# Fitting a nanobody to a MerR-type domain

The target is an HTH merR-type domain-containing protein from Lactobacillus: MYLKEFIQKENTTPDTVRHYIYLKLLNPGRKGKNYWFTENETDTFEAIKEFQGLGFSLQEIKDIKKLHDESCSTEKQRKQNLKLIKDKIAVINAKINKLKMQKKVLEEVGEILQIKSIIETRKK

The starting binder is a nanobody (VHH): QLQLVESGGGLVQAGGSMRLSCAASRNGNLGSMGWHRQAPGKQRELVAKIGIDSINYADSVKGRFTISRDNTKNTVYLQMNSLKVEDTAVYYCAARDLLRFLTYWGQGTQVTVSS

Backbone model:
Amino acid sequence: MYLKEFIQKENTTPDTVRHYIYLKLLNPGRKGKNYWFTENETDTFEAIKEFQGLGFSLQEIKDIKKLHDESCSTEKQRKQNLKLIKDKIAVINAKINKLKMQKKVLEEVGEILQIKSIIETRKK
Amino acid sequence: QLQLVESGGGLVQAGGSMRLSCAASRNGNLGSMGWHRQAPGKQRELVAKIGIDSINYADSVKGRFTISRDNTKNTVYLQMNSLKVEDTAVYYCAARDLLRFLTYWGQGTQVTVSS
Repeated sequence: MYLKEFIQKENTTPDTVRHYIYLKLLNPGRKGKNYWFTENETDTFEAIKEFQGLGFSLQEIKDIKKLHDESCSTEKQRKQNLKLIKDKIAVINAKINKLKMQKKVLEEVGEILQIKSIIETRKK
Repeated sequence: QLQLVESGGGLVQAGGSMRLSCAASRNGNLGSMGWHRQAPGKQRELVAKIGIDSINYADSVKGRFTISRDNTKNTVYLQMNSLKVEDTAVYYCAARDLLRFLTYWGQGTQVTVSS
């Protein structure tokens, strides 16, 4: 399919697709002077979006793709992918702990405000 | 290689309901799972997709279809309500393997909605 159809199918923008091509994350073929997108480009584009939803940067995704392209199904690939996953889990755990602390502070403030409301209501 | 097994298709009258199931052969699939369909003479289209942080529906099925995932069974479900004749298609389960940049597909299950 041509670029226009690909953009519509993937619900994306021309700038996003061109950026991924510039980064060599997408490598569409050509039909004449125009890009030609196949199911391979659909799979790659969807994977990039899903990685980004998990908090991976475009550079990290590029590294994962390069490792896949060069070392598919090797122990090296499995070991390095495991490290990347563990590092992302550690980052997410730190964010969870920060959010828990924020929630606790807001709960404590809310409790104080509710107590003050009860006291004001009981004043004659 | 990840294998996907669909079940639950068949014949149903318009206005009826049907539930599709898709079981994945292994745990630890990193990526979305979902359903696509292909009606006779048409291109295969996304019906519903469930990822870690989002659920997406085709406009034509919004409000009628519900996708869900059983984390303990590696299984995704499609509840189809208020079925229309236009929903007649072969329904394919799909699962994305992010680390391999691949999508795995089931063999498909026929859903036929009669008026």

The site lies on the target's helices, where acidic E39, D43, E46 and E50 accompany nonpolar A47, I48, F51, L54, I61 and I64. Numbering is sequential along each chain and follows no antibody scheme. All structures and binding outcomes here are computed predictions, not measurements. Each variant is built from and compared with the incumbent, the best design so far.

## CDR1 and CDR3 around target E50

Problem 1. Binder S32, in CDR1, hydrogen bonds to target E50 through both backbone and side chain. What does S32D do?

Solution. It is computed to be strongly unfavorable, and no reliable binding mode emerges. Aspartate probably replaces a hydrogen bond donor with a charge that E50 repels.

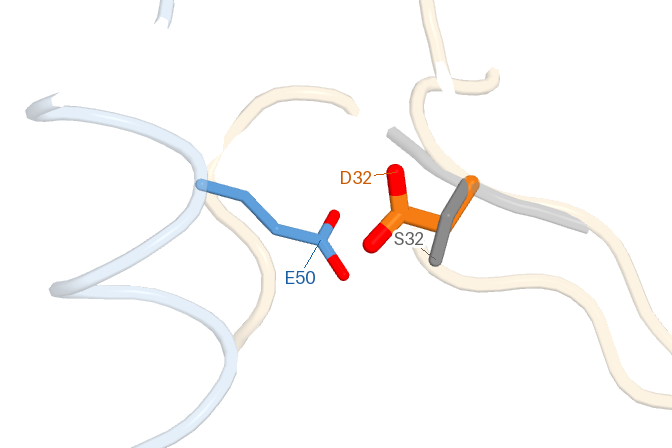
S32D is overlaid on the earlier pose beside target E50, with the old side chain gray, the new one orange and the target blue. Each close-up shows one of several predicted models, with close polar atoms joined by dashes; the discussion ignores those that don't recur across predictions.

Problem 2. Binder R96, in CDR3, forms salt bridges with target D43 and E50 and rests against E46 and A47. How does R96M fare?

Solution. The substitution is computed to be favorable, and this variant becomes the incumbent. M96 lies against all four target residues, while binder T103 gains a backbone hydrogen bond to target D43. A flexible, nonpolar fit over A47 and its neighbors seems to outweigh the lost salt bridges.

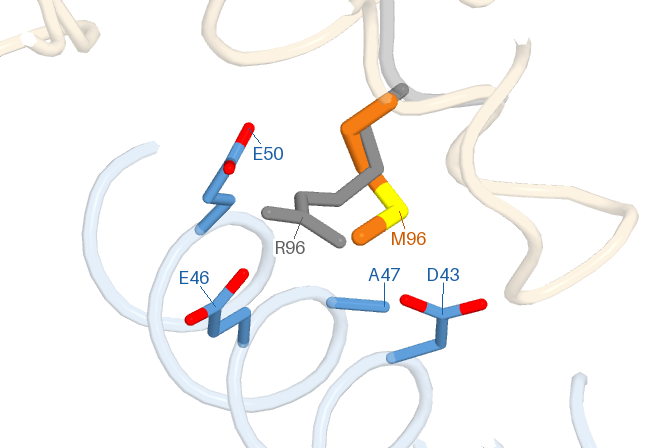
R96M is shown with target D43, E46, A47 and E50.

Problem 3. Binder G31, in CDR1, only grazes target E50. What follows from G31K?

Solution. Lysine is computed to be highly unfavorable, leaving the binder's placement uncertain. Despite the nearby acid, there may be no room for a side chain, or the loop may need glycine's backbone freedom.

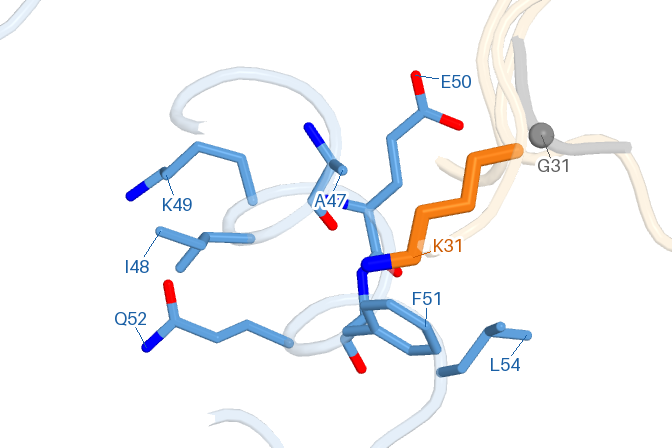
G31K is overlaid on the earlier pose near target A47, E50, F51 and L54.

Problem 4. Binder M96 lies across target D43, E46, A47 and E50. What is the effect of M96D?

Solution. The effect is computed to be strongly unfavorable, with no dependable model of the complex. Aspartate likely gives up methionine's reach while pushing negative charge among the target's acids.

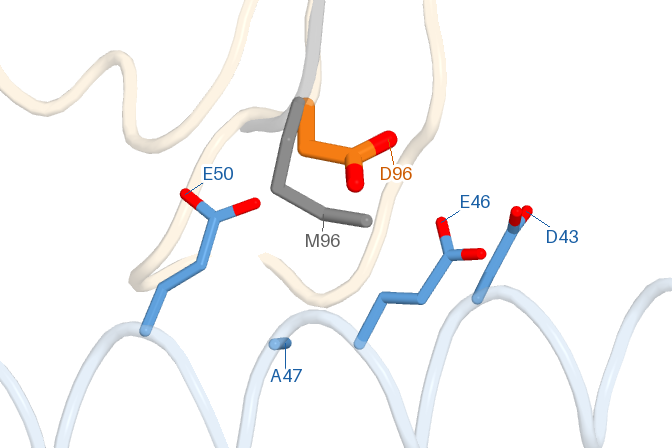
M96D is superimposed on the earlier pose with target D43, E46, A47 and E50.

Problem 5. Starting from the same methionine contacts, how does M96I compare?

Solution. It is computed to be unfavorable, so M96 stays. I96 still meets target E46 and A47 but lets go of D43 and E50, and binder T103 loses its backbone hydrogen bond. Being nonpolar is apparently insufficient: the shorter, branched chain covers less of the helix.

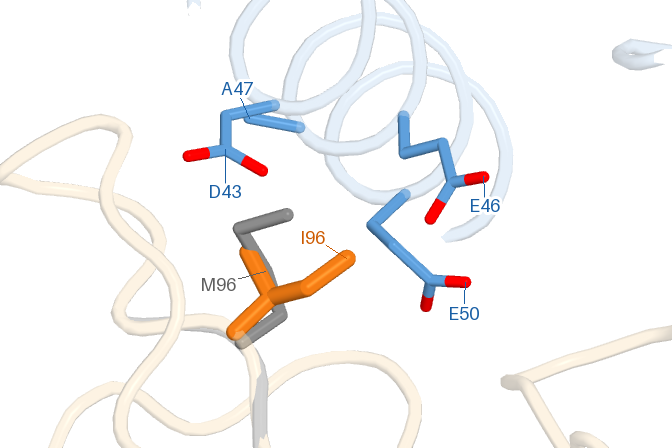
M96I appears beside target D43, E46, A47 and E50.

Problem 6. Binder L98, in CDR3, sits against target A47, E50 and F51. What happens with L98Y?

Solution. This variant is computed to be very unfavorable and cannot be placed with confidence. A rigid ring with a polar tip may not fit the space that leucine fills.

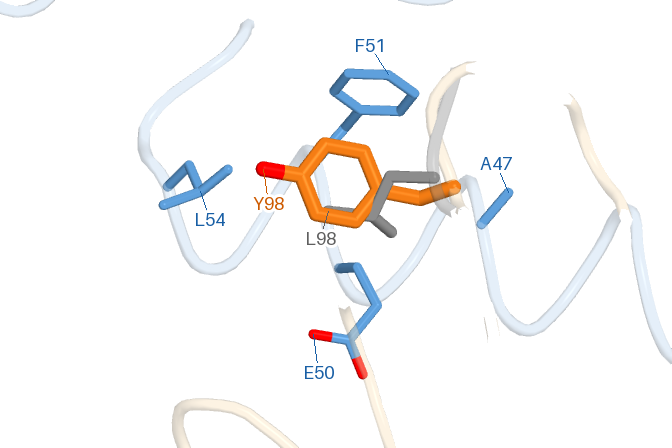
L98Y is drawn with target A47, E50, F51 and L54.

Problem 7. Binder G31 makes only glancing contact with target E50. What does G31Y bring?

Solution. Tyrosine, like lysine, is computed to be highly unfavorable, and the binding mode is unresolved. The same result from such different side chains suggests a limit of space or backbone shape.

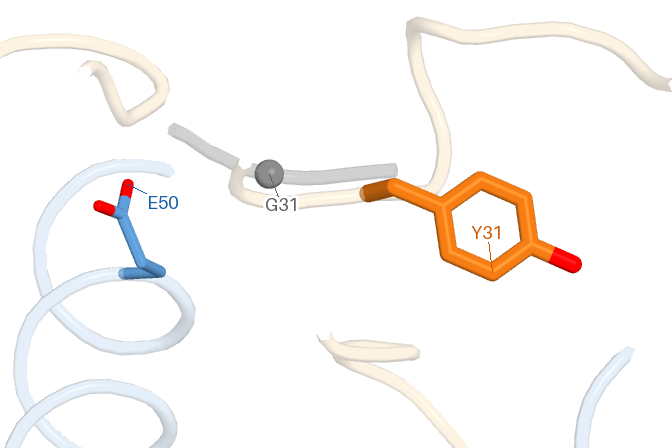
G31Y is shown next to target E50.

## The surface around target F51 and the adjoining acids

Problem 8. Binder L99, in CDR3, contacts target F51 and N81. How does L99Y fare?

Solution. The change is computed to be strongly unfavorable and yields no trustworthy complex. Tyrosine is plausibly too bulky or too polar for this spot beside F51.

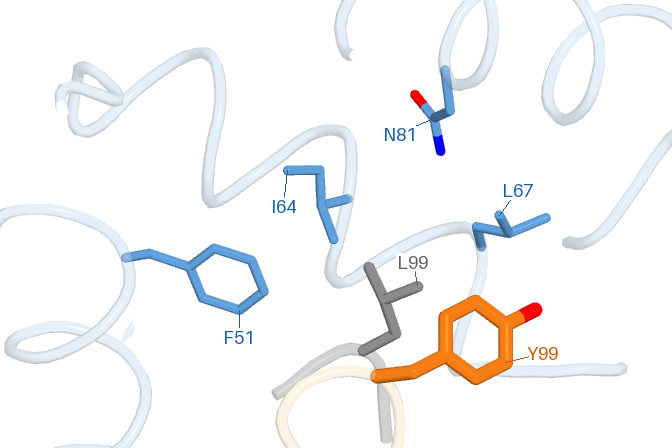
L99Y appears with target F51, I64, L67 and N81.

Problem 9. Binder I52, in CDR2, leans on target L54. What is the result of I52V?

Solution. The result is computed to be neutral, and the incumbent keeps I52. V52 touches both G53 and L54 of the target, so the smaller nonpolar side chain seems to do much the same job.

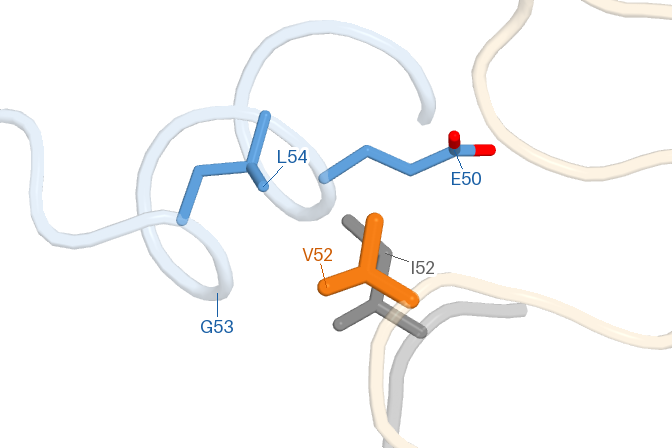
I52V is drawn beside target E50, G53 and L54.

Problem 10. Binder F101, in CDR3, nestles among target T44, A47, F51, I64, K65 and H68 in the starting model. What does F101V do?

Solution. Valine is computed to be very unfavorable, with no convincing placement on the target. It probably falls short of spanning the largely nonpolar pocket that the phenyl ring fills.

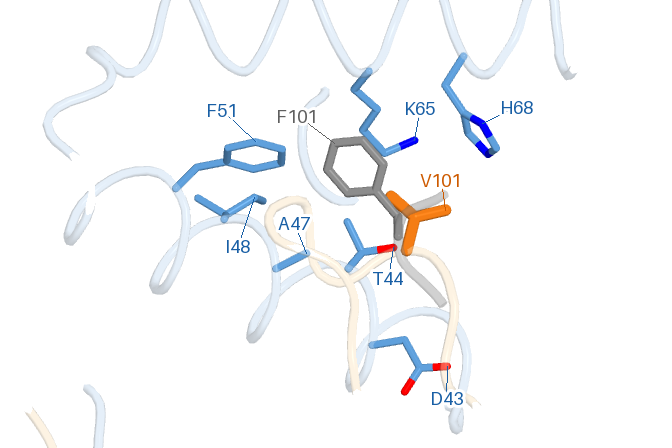
F101V is overlaid on the earlier pose among target T44, A47, F51, K65 and H68.

Problem 11. Binder M96 covers target D43, E46, A47 and E50. How does M96E compare?

Solution. It is computed to be strongly unfavorable, again without a reliable complex. Glutamate is close to methionine in length, which points to negative charge as the likely difficulty it shares with aspartate.

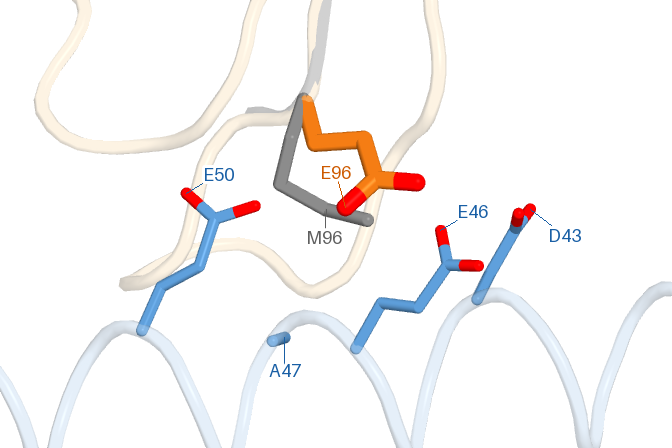
M96E is superimposed on the earlier pose beside target D43, E46, A47 and E50.

Problem 12. Binder D53, in CDR2, just brushes target G53. What follows from D53A?

Solution. The variant is computed to be about level with the incumbent and is not carried forward. A53 has no lasting target contact. Binder I52 gains a backbone hydrogen bond to target E50, while binder L99 slips off target F51. These shifts may cancel, and the aspartate itself appears to contribute little.

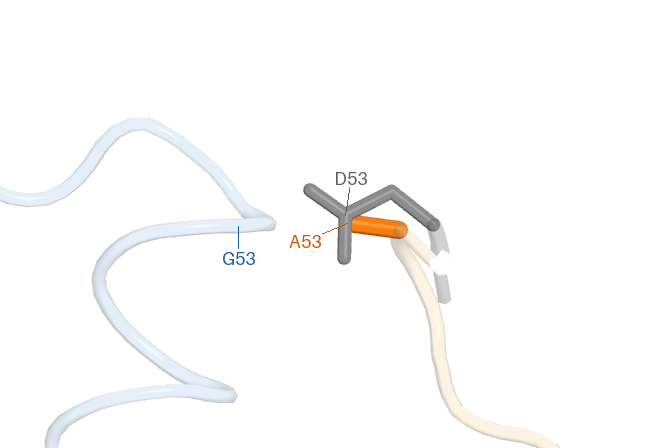
Binder substitution D53A is shown with target G53.

Problem 13. Binder L99 rests on target F51 and N81. What is the effect of L99H?

Solution. Histidine is computed to be unfavorable, though less so than tyrosine. H99 loses the contact with target F51 and only skims H68 and N81. Both results suggest that an aliphatic side chain suits this position better than a ring bearing polar atoms.

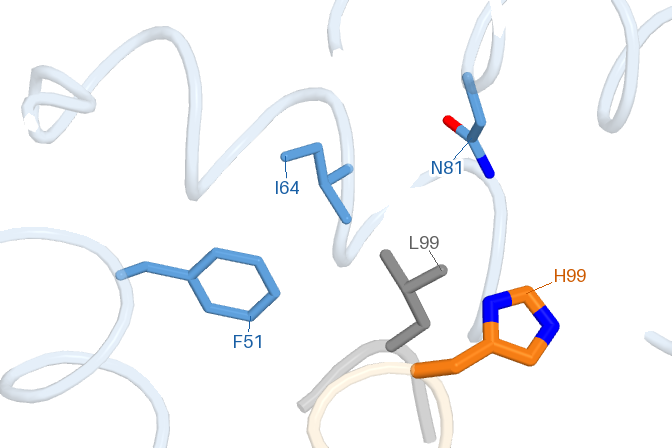
L99H appears near target F51, I64 and N81.

## CDR3 along the helix from target D43 to F51

Problem 14. Binder T103 hydrogen bonds to target D43 through backbone and side chain. What happens with T103K?

Solution. It is computed to be favorable and joins R96M in the incumbent. K103 keeps the backbone bond, lies against target D43 and forms salt bridges with D43 and E46. This charge pairing probably more than repays two losses elsewhere: binder L99 leaves target F51, and binder F101 leaves target H68.

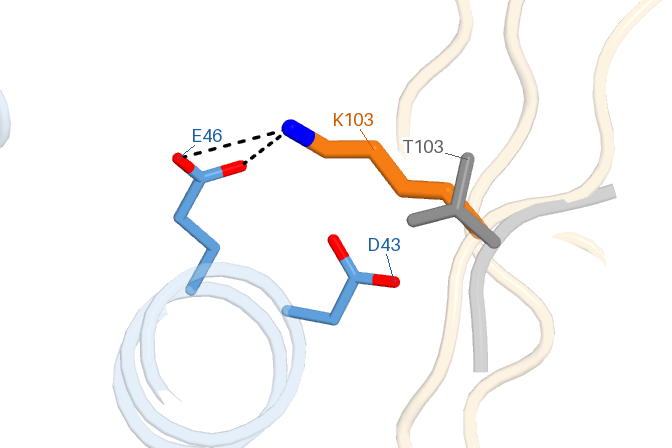
T103K is drawn with target D43 and E46.

Problem 15. In the incumbent, binder L98 presses on target E50 and F51. How does L98N fare?

Solution. Asparagine is computed to be highly unfavorable, and the model settles on no credible arrangement. Its amide is near leucine in size but is presumably a poor partner for F51. Taken with L98Y, this suggests a need for both moderate size and nonpolar character.

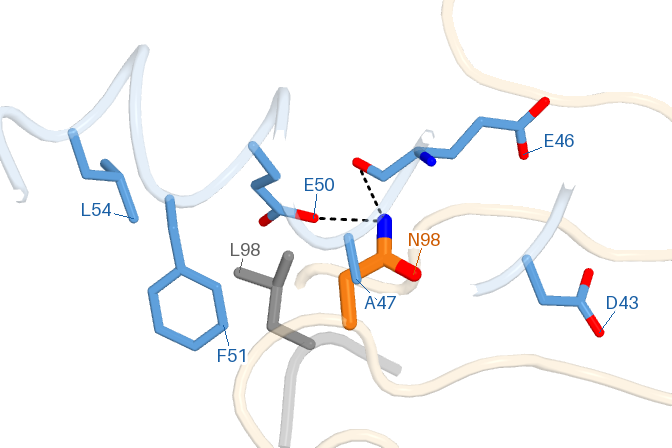
L98N is shown among target D43, E46, A47, E50, F51 and L54.

Problem 16. Binder M96 still spans target D43, E46, A47 and E50. What does M96K do?

Solution. The substitution is computed to be strongly unfavorable, even though K96 forms salt bridges with target E46 and E50. Binder framework residue R44 loses its salt bridge to target E39, binder F101 trades target T44 and I61 for H68, and binder L99 regains target F51 and N81. The binder may shift so that F101 sits less well, and stripping water from lysine may be costly, but the contacts do not fully explain so large a penalty.

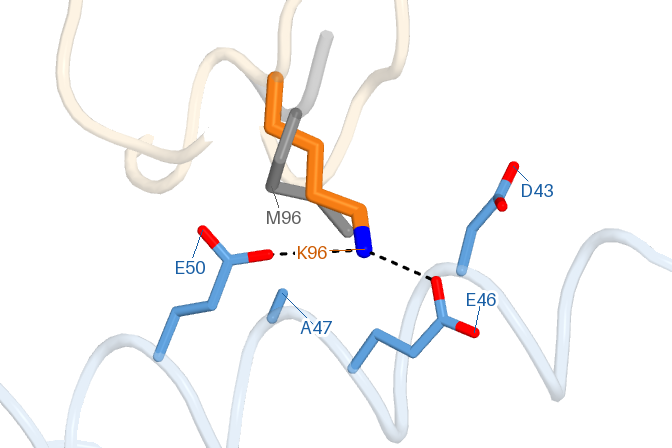
M96K appears with target D43, E46, A47 and E50.

Problem 17. Binder L102 lies against target D43. What is the result of L102Q?

Solution. Glutamine is computed to be favorable, making this variant the incumbent. Q102 has only faint contact with D43, so the contacts do not account for the gain. A polar side chain may simply be better accommodated at this acidic edge.

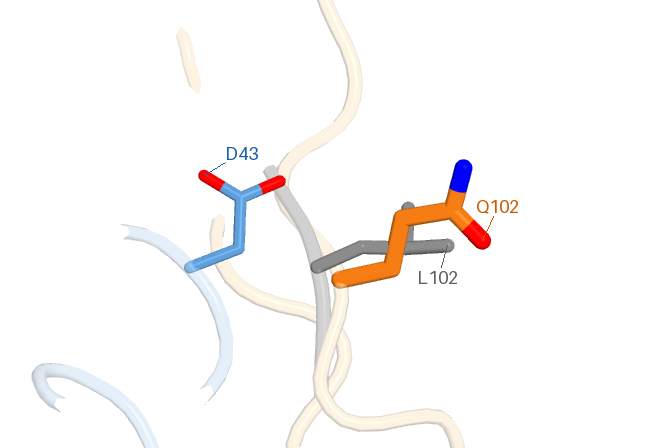
L102Q is drawn beside target D43.

## The whole interface

The best design overall carries R96M/L102Q/T103K: QLQLVESGGGLVQAGGSMRLSCAASRNGNLGSMGWHRQAPGKQRELVAKIGIDSINYADSVKGRFTISRDNTKNTVYLQMNSLKVEDTAVYYCAAMDLLRFQKYWGQGTQVTVSS

It is computed to be far more favorable than the start, and its interface is predicted with confidence.

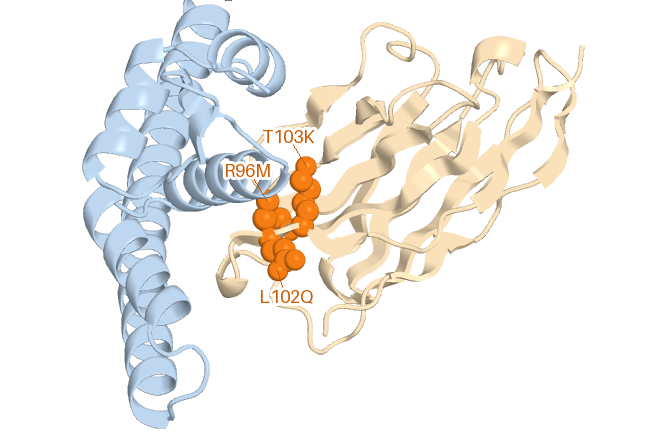
The final complex shows the target in pale blue and the binder in pale orange, with the side chains of R96M/L102Q/T103K as orange spheres.

The predictions favor a nonpolar CDR3 center. Binder position 96 suits a long, flexible, uncharged methionine across target D43, E46, A47 and E50. Position 98 suits leucine against target A47, E50 and F51, and position 101 a large phenyl ring reaching target F51, I61 and I64. Leucine is also preferred at 99, although it was varied only before T103K removed its contact with target F51.

Around that center, the predictions favor polar partners. Binder S32 hydrogen bonds to target E50, binder R44 pairs with target E39, and binder K103 holds a backbone hydrogen bond to target D43 and a salt bridge to E46. Glutamine is preferred over leucine at binder position 102. CDR2 appears more tolerant, accepting valine at 52 or alanine at 53.

The predictions argue against acids at binder positions 32 and 96, large side chains in place of G31, tyrosine or asparagine at 98, tyrosine or histidine at 99, and shrinking F101. They also discourage adding positive charge merely because the site is acidic: lysine is favored at binder position 103 but strongly disfavored at 31 and 96, even where it forms salt bridges.